Substitutions in an antibody against ribosomal protein bL21

The target was bL21, a protein of the bacterial large ribosomal subunit.

Target sequence: MYAVVETGGAQFTVEEGSLIRIQKIDGASGDKVTLDKVLLISDGDKAEVGRPYIERASVEAELVAQDKADKVMTFRYKRRTKSRRTIGHRQAYTELKITRINAPR

Starting antibody Fv: VH: QVQLQQSGAELMKPGASVKISCKATGYTYTLILAEWVKQRPGHGLEWIGEILPEFNVKHYNEKFKGKATFTADKSSNTAYMQLSSLTSEDSAVYYCARFPLTPGEYAYYWGQGTSVTVSS VL: DIKMTQSPSSMYASLGERVTITCKASQDISNYLNWFQQKPGKSPKTLIYRATSLKDGVPSRFSGSGSGQDYSLTISSLEYEDMGIYYCLQDYGRPLTFGSGTKLEIK

The predicted pose of the binder on its target:
């Protein structure tokens, strides 16, 4: 069974046990997270497709890490640092482990 | 922005099969449903079924199972519907409508229609 | 199957008049309701999606309302170009089902 979920403006194809990195959300390791914007659920033979979201469908996950992507930063005192607006572009992310896919009954 | 082009009108004999195409352009997403709709004078609009080409997902209206078959060519973003064992009841205008599964645009876009006439 | 009961089946209205067309679903469809306009000899065009959302490029005189089982399309001030047949479609459940249509004529 797999699903396509939307979160943070991005779409992810997931199954139970998948690890995904999403745009940062609040929480700590071990927290339960529910993703309720489900576009597609398939068991290989049957599939449900949303318009755009499947009613009463959800994907449950566990928050496993909060981190930031590696930051490209030049540490130089003698440089023209007043225009560093693009240097601090490290993106915060939340890593989730998918624990269950809930199809509508 | 999404533009749909259907194949041209068909004049068919009873018992034959016909295949109708629906090509979508002006679209950059891979998740776009193709819906097939029949219109006859006095019968309004009837949903035949749908295909999501990227995942080869198909749903048929039970009324049209055995009559309609959906296929697609993902590389050309073209959906197909084949109608088999044609009778006069199959004479209609057939529309494709496309529904993109993307944020901010949850509306159907309609093709120009394909007229199928089955001679008696 | 979800039945869509559309009314009226036809109507005459004058330019500038407020027009309302209704669709009733046989069950709650959670705002999965679309409105289409079909002019003579043309394909349908989407006016409203998700019961109330106006499609880009559709004149603001069109609006959708309702929830649950009861939905309406309103034209605030009728224009000549609004003549045609109007359909609702529910896409909450399969098979997708249309209303029977409302023919709008201008007198």
């Amino acid at each position: 069974m797999y699903a396509v979920v939307e979160t943070g403006g991005a779409q992810f194809t997931v199954e139970e046990g998948s690890l995904i990195r999403i745009q940062k959300i609040d929480g700590a390791s071990g927290d339960k997270v529910t993703l309720d914007k489900v576009l597609l659920i398939s068991d290989g033979d049957k599939a449900e497709v949303g318009r755009p979201y499947i009613e009463r469908a959800s994907v449950e996950a566990e928050l496993v890490a909060q981190d930031k992507a590696d930051k490209v930063m030049t540490f130089r005192y003698k440089r023209r640092t007043k225009s560093r607006r693009t240097i601090g572009h490290r993106q915060a992310y939340t890593e989730l482990k998918i624990t269950r896919i809930n199809a509508p009954r | 922005q999404v533009q749909l082009q259907q194949s041209g009108a068909e004049l068919m004999k009873p018992g034959a099969s016909v295949k109708i195409s629906c090509k979508a352009t002006g679209y950059t997403y891979t998740l776009i449903l193709a819906e097939w709709v029949k219109q006859r004078p006095g019968h309004g609009l009837e949903w035949i079924g749908e295909i999501l080409p990227e995942f080869n997902v198909k749903h048929y209206n039970e009324k049209f199972k055995g009559k309609a078959t959906f296929t697609a060519d993902k590389s050309s973003n073209t959906a197909y519907m084949q109608l088999s064992s044609l009778t006069s009841e199959d004479s209609a205008v057939y529309y494709c409508a496309r529904f993109p599964l993307t944020p901010g645009e949850y509306a159907y876009y309609w093709g120009q229609g394909t007229s199928v006439t089955v001679s008696s | 199957d979800i039945k869509m009961t559309q009314s009226p089946s036809s109507m005459y209205a004058s330019l500038g008049e407020r027009v309302t067309i209704t669709c009733k679903a046989s069950q709650d469809i959670s705002n999965y309701l679309n409105w289409f306009q079909q002019k003579p000899g043309k394909s349908p065009k989407t006016l409203i999606y998700r019961a109330t959302s106006l499609k880009d490029g559709v004149p603001s005189r069109f609006s959708g309302s309702g929830s649950g089982q009861d939905y309406s399309l309103t034209i605030s001030s009728l224009e000549y170009e609004d003549m045609g047949i109007y359909y609702c479609l529910q896409d909450y459940g399969r098979p997708l089902t249309f209303g029977s249509g409302t023919k709008l004529e201008i007198k």

Residues are numbered sequentially along each chain. All structures and changes in binding described here are computer predictions, and none was observed experimentally.

The starting design surrounded a target loop residue, Arg51. Heavy-chain Glu35 and Glu50 formed salt bridges with it, Tyr108 hydrogen-bonded to it, and Phe99 packed against it, as did light-chain Tyr32, Asp91 and Leu96. On the target's strands, heavy-chain Phe55 covered Tyr2, Val4 and Leu40, while heavy-chain Leu33, Leu52 and Leu101 met Val49. Each round altered the parent, the best design up to that point.

Round 1. Heavy-chain H59Y/F99Q ranked lower than the parent. His59 had hydrogen-bonded to the backbone of target Ala47, and Phe99 had lain against Arg51. The variant could not be placed confidently, leaving it unclear which substitution mattered.

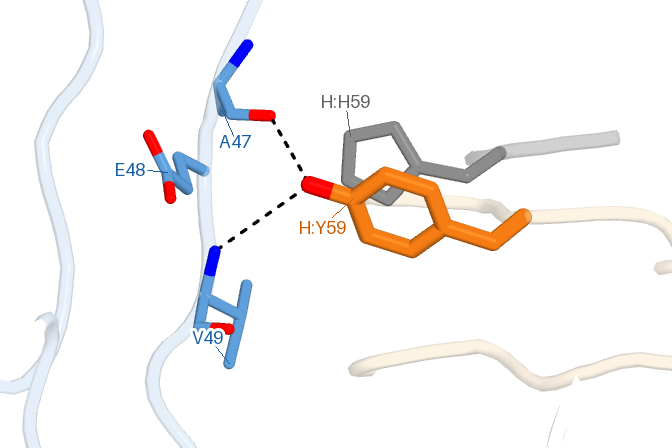
Heavy-chain H59Y near target Ala47, Glu48 and Val49, with the old side chain gray, the new one orange and target residues blue. Each close-up shows one of several predicted models, with close polar atoms joined by dashes; only those that persist from model to model count as bonds in the text.

Round 2. Heavy-chain F99L with light-chain D91E weakened predicted binding. The longer Glu91 gained a salt bridge to target Arg51, but Leu99 only grazed that residue. The added charge pair apparently could not make up for the lost aromatic face.

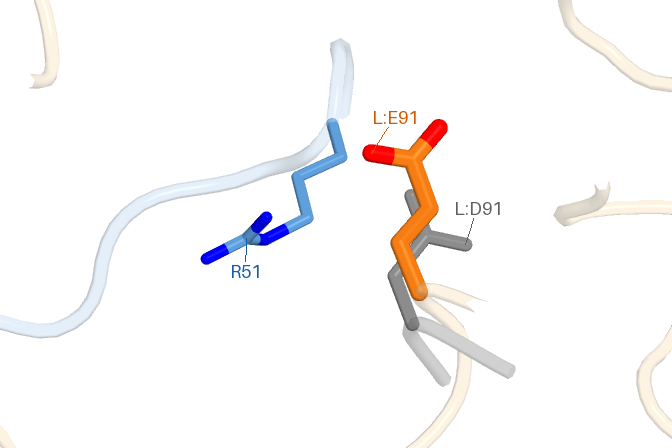
Light-chain D91E beside target Arg51.

Round 3. Heavy-chain F99L with light-chain Y32L/L96V also ranked lower. All three original residues had packed against target Arg51, and Tyr32 had hydrogen-bonded to Glu55. Smaller side chains may have left the arginine poorly enclosed, though no reliable pose emerged.

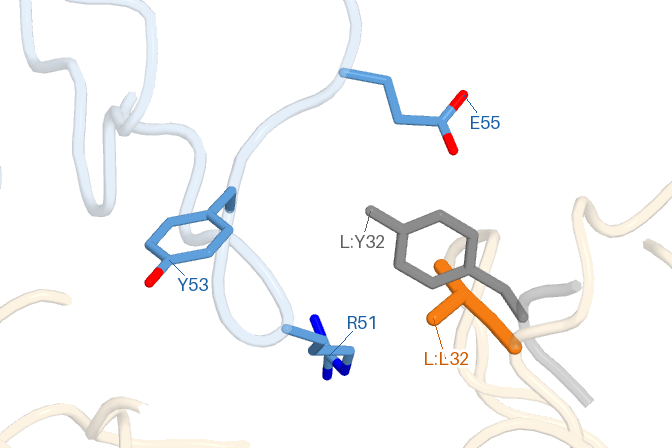
Light-chain Y32L with target Arg51, Tyr53 and Glu55.

Round 4. With heavy-chain F99H and light-chain L96F, predicted binding was much weaker. Both positions had flanked target Arg51. Histidine is smaller and more polar than phenylalanine, but the uncertain pose left its effect inseparable from that of Phe96.

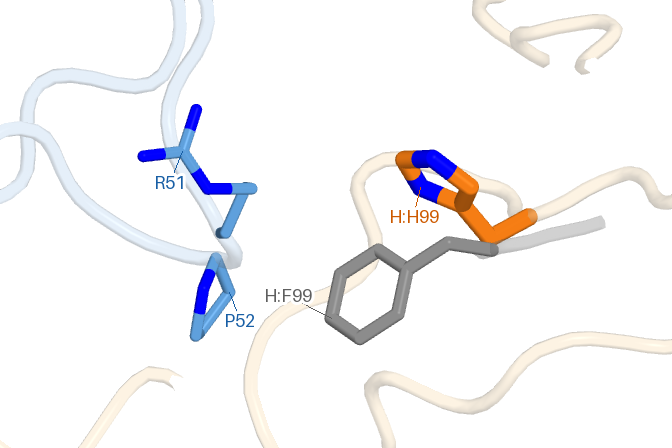
Heavy-chain F99H near target Arg51 and Pro52.

Round 5. Heavy-chain H59D/F99H ranked far lower, again without a dependable structure. The substitutions replaced partners of target Ala47 and Arg51. Two large drops sharing His99 cast suspicion on it, although it was never tested alone.

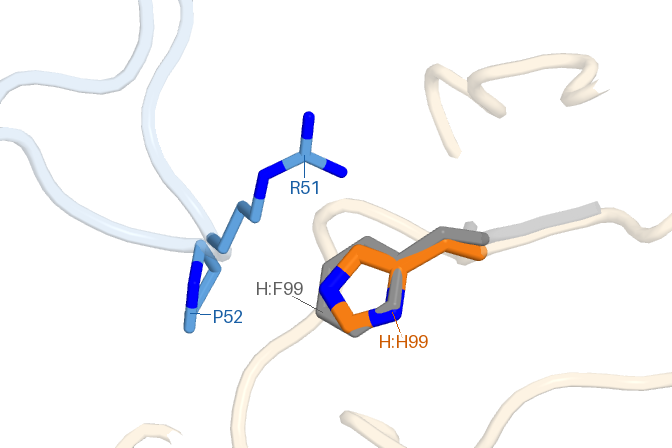
Heavy-chain F99H alongside target Arg51 and Pro52.

Round 6. Light-chain D91Y/L96F strengthened predicted binding and became the parent. Tyr91 made no steady contact, whereas Phe96 kept the packing on target Arg51, which heavy-chain Leu33 now touched too. An aromatic ring can suit arginine's flat, charged end, making Phe96 a plausible but unproven source of the gain.

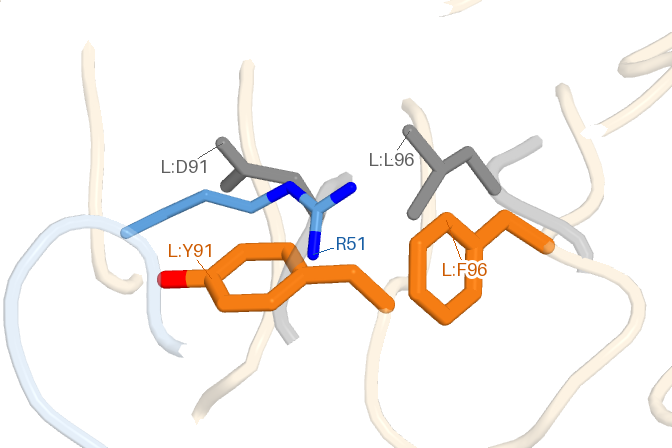
Light-chain L96F and D91Y around target Arg51.

Round 7. Heavy-chain Y106N with light-chain Y32L ranked lower. Asn106 still met target Pro52 but lost the hydrogen bond that Tyr106 made to Glu6 in this parent. Leu32 gave up the packing on Glu55 and scarcely reached Arg51. The tyrosines' reach probably helped at one or both sites.

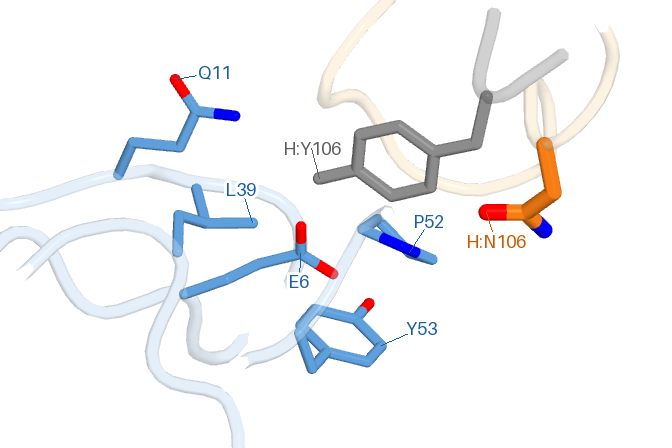
Heavy-chain Y106N among target Glu6, Gln11, Leu39, Pro52 and Tyr53.

Round 8. Predicted binding fell sharply with heavy-chain F99N/Y108L. Phe99 had packed on target Arg51 and Pro52, and Tyr108 had hydrogen-bonded to Arg51. Removing both rings may have dismantled one side of the pocket, but the model gave no trustworthy pose.

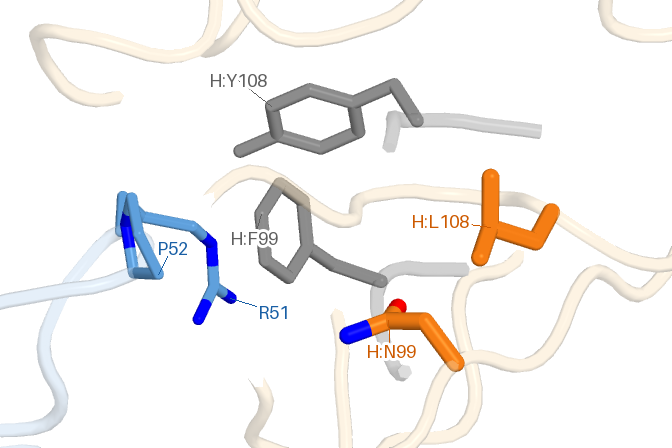
Heavy-chain F99N/Y108L near target Arg51 and Pro52.

Round 9. Heavy-chain P103E with light-chain R94Y ranked higher, and both were carried forward. Pro103 had packed on target Glu6 and Gln11. Glu103 instead formed a salt bridge with Lys37 and a backbone hydrogen bond to Glu6, despite their like charges. Heavy-chain Thr102 took over from Tyr106 in bonding to Glu6. Tyr94 made only glancing contacts, giving up Arg94's salt bridge to Glu48 but removing a positive charge beside Arg51. Either substitution could have driven the gain.

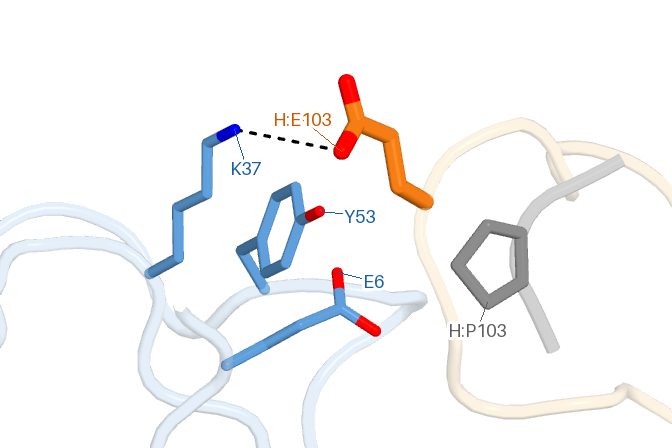
Heavy-chain P103E with target Glu6, Lys37 and Tyr53, the old binder laid onto the new pose.

Round 10. Heavy-chain E50W/F99Q/T102I gave weaker predicted binding. Trp50 packed on target Val49 in place of the salt bridge to Arg51, Gln99 traded packing for a hydrogen bond to Arg51, and Ile102 lost the bond to Glu6. Hydrogen bonds to Ala47 and Gln11 also disappeared, so the losses seemed to outweigh the new contacts.

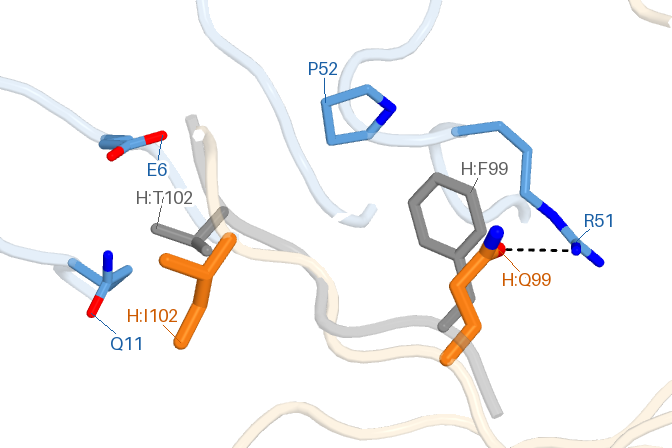
Heavy-chain T102I and F99Q with target Glu6, Gln11, Arg51 and Pro52.

Round 11. Heavy-chain Y108R with light-chain Y91F/Y94L ranked lower. Arg108 replaced a hydrogen bond to target Arg51 with a nearby like charge, a likely penalty. Phe91 packed on Arg51 as Tyr91 did in this parent, while Leu94 lost the faint contacts with Val49 and Arg51.

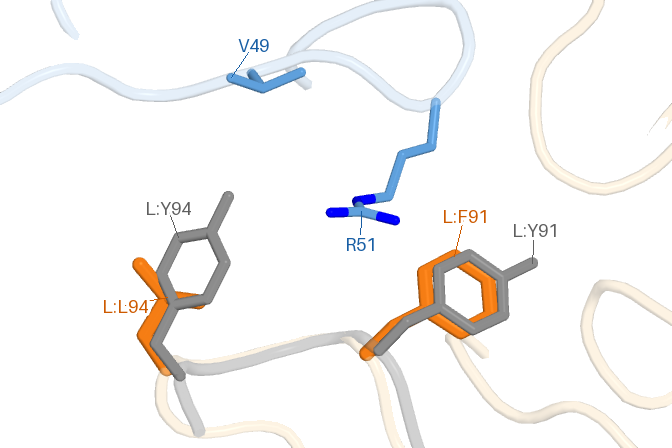
Light-chain Y91F/Y94L near target Val49 and Arg51.

Round 12. Heavy-chain T102G with light-chain Y92N reduced predicted binding strength. Neither Tyr92 nor Asn92 had a steady target contact. Gly102 merely brushed the surface and lost threonine's hydrogen bond to target Glu6, the more evident explanation.

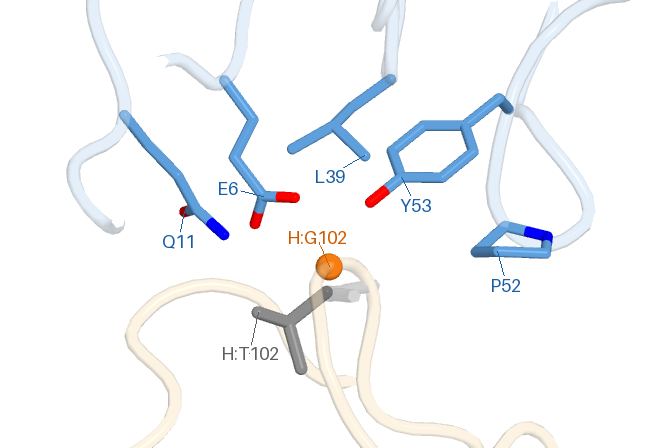
Heavy-chain T102G among target Glu6, Gln11, Leu39, Pro52 and Tyr53.

Round 13. Heavy-chain L33R/E103M ranked far below the parent. Leu33 had packed on target Val49 and Arg51, where a positive charge would probably be unwelcome, and methionine could not replace Glu103's salt bridge to Lys37. With the pose unresolved, these remained inferences.

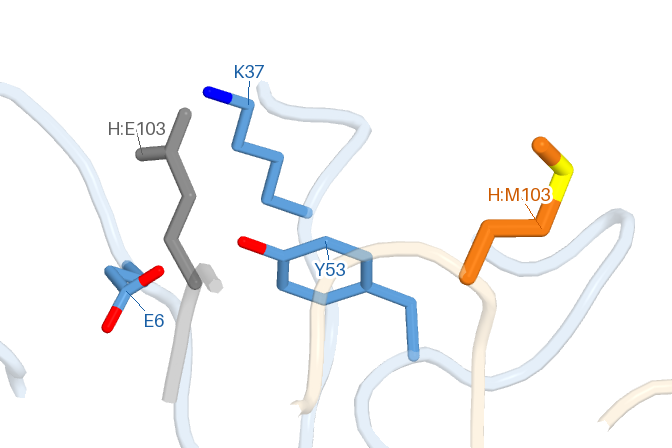
Heavy-chain E103M with target Glu6, Lys37 and Tyr53, the variant laid onto the parent's pose.

Round 14. Heavy-chain V57I with light-chain S53N/Y91D made predicted binding stronger and became the parent. Ile57, one carbon larger than valine, kept target Ala47 and also reached Leu40, plausibly filling out that hydrophobic patch. Position 53 made no steady contact before or after. The restored Asp91 packed on Arg51, suggesting that tyrosine was not needed there.

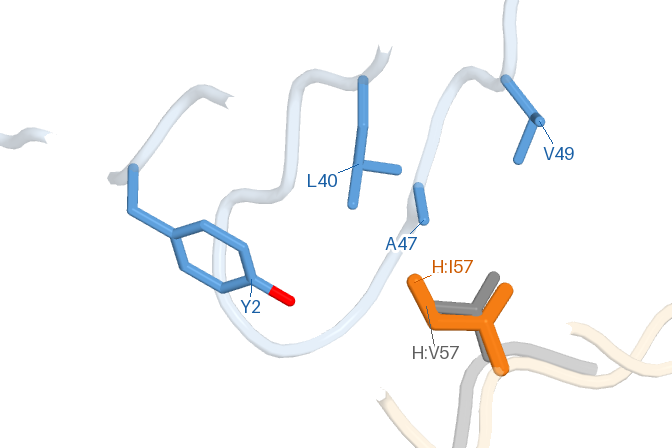
Heavy-chain V57I against target Tyr2, Leu40, Ala47 and Val49.

Round 15. Heavy-chain E105A/Y106A/Y108V ranked much lower. Glu105 had only skimmed target Pro52, but Tyr106 had packed on it and Tyr108 had bonded to Arg51. None of the small replacements held a contact. Neighbouring hydrogen bonds to Gln11 and Glu6 vanished too, as though the CDR-H3 loop had lost its support.

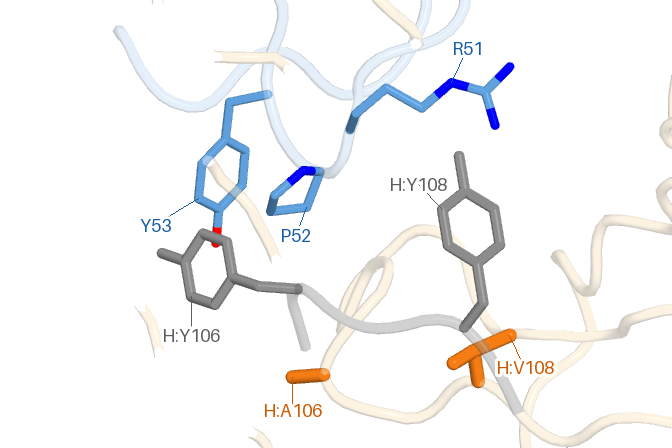
Heavy-chain Y106A/Y108V near target Arg51, Pro52 and Tyr53.

Round 16. Predicted binding was far weaker with heavy-chain E103P and light-chain Y94W. The returning proline packed on target Glu6 but lost the backbone hydrogen bond, the Lys37 salt bridge and a contact with Tyr53. Thr102 also let go of Glu6. Trp94, like tyrosine, hardly met the target, pointing to position 103 as the likelier cause.

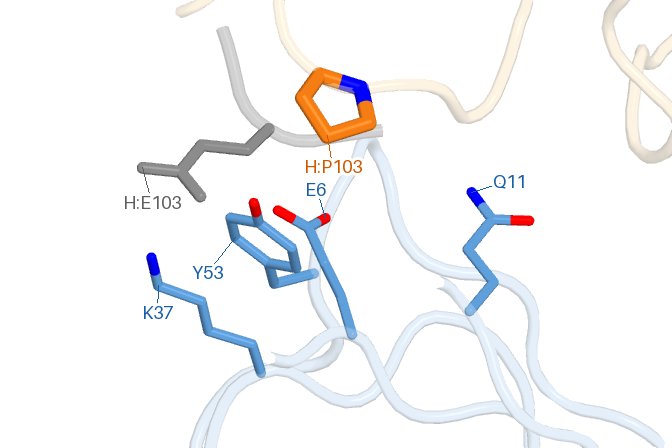
Heavy-chain E103P with target Glu6, Gln11, Lys37 and Tyr53.

Round 17. Heavy-chain L101Y/E103L ranked lower. Tyr101 packed on target Leu39, Gly50 and Pro52 and bonded to the Gly50 backbone, replacing leucine's contacts with Gln11 and Val49. Leu103 held no contact, and the Thr102 bond to Glu6 went as well. The new packing apparently did not repay those losses.

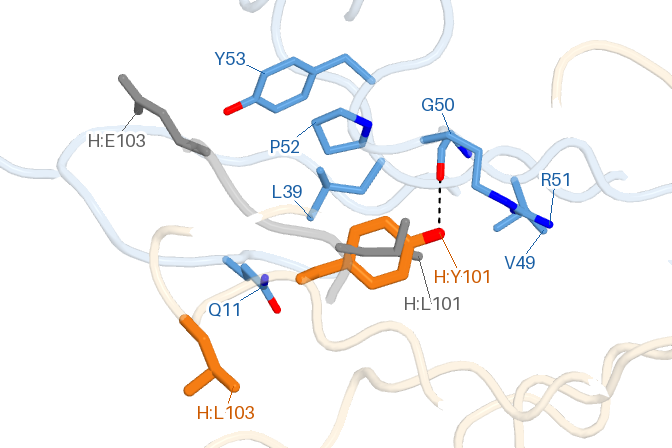
Heavy-chain L101Y/E103L with target Gln11, Leu39, Val49, Gly50, Pro52 and Tyr53.

Round 18. Heavy-chain T102F with light-chain R50K greatly weakened predicted binding. Thr102 had hydrogen-bonded to target Glu6, and Arg50 had formed a salt bridge with Glu55. Lysine keeps the charge, whereas phenylalanine adds bulk and lacks a hydroxyl, but the pose was too uncertain to confirm a cause.

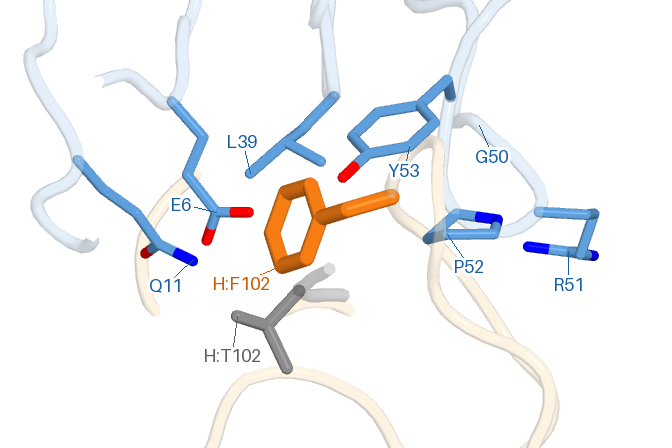
Heavy-chain T102F near target Glu6, Gln11, Leu39 and Pro52, the variant laid onto the parent's pose.

The best design came from round 14 and ranked far higher than the start, with a confidently predicted interface. It carried heavy-chain V57I/P103E and light-chain S53N/R94Y/L96F.

Final sequence: VH: QVQLQQSGAELMKPGASVKISCKATGYTYTLILAEWVKQRPGHGLEWIGEILPEFNIKHYNEKFKGKATFTADKSSNTAYMQLSSLTSEDSAVYYCARFPLTEGEYAYYWGQGTSVTVSS VL: DIKMTQSPSSMYASLGERVTITCKASQDISNYLNWFQQKPGKSPKTLIYRATNLKDGVPSRFSGSGSGQDYSLTISSLEYEDMGIYYCLQDYGYPFTFGSGTKLEIK

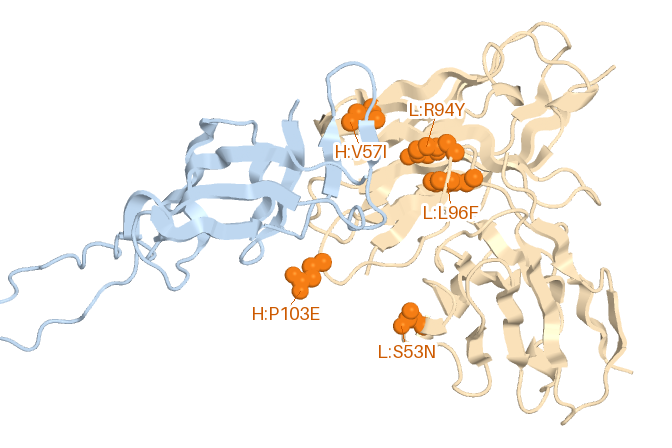
The final complex, with the target pale blue, the binder pale orange and side chains that differ from the start as orange spheres.

The predictions favor enclosing target Arg51 with acids and aromatic rings: heavy-chain Glu35, Glu50, Phe99 and Tyr108, plus light-chain Tyr32 and Phe96. On the strands, they favor hydrophobic side chains, with heavy-chain Phe55 and Ile57 over the Leu40 patch and Leu33 and Leu101 on Val49. Target Pro52 suits a ring such as heavy-chain Tyr106. The charged edges call for polar partners: heavy-chain Thr102 for Glu6, heavy-chain Glu103 for Lys37 and light-chain Arg50 for Glu55.

Because substitutions always came in groups, these preferences are inferred. The predictions argue against positive charge beside Arg51, shrinking the CDR-H3 aromatics, and nonpolar residues at heavy-chain positions 102 and 103. Every variant that replaced heavy-chain Phe99 ranked lower, even those that gained a salt bridge or hydrogen bond.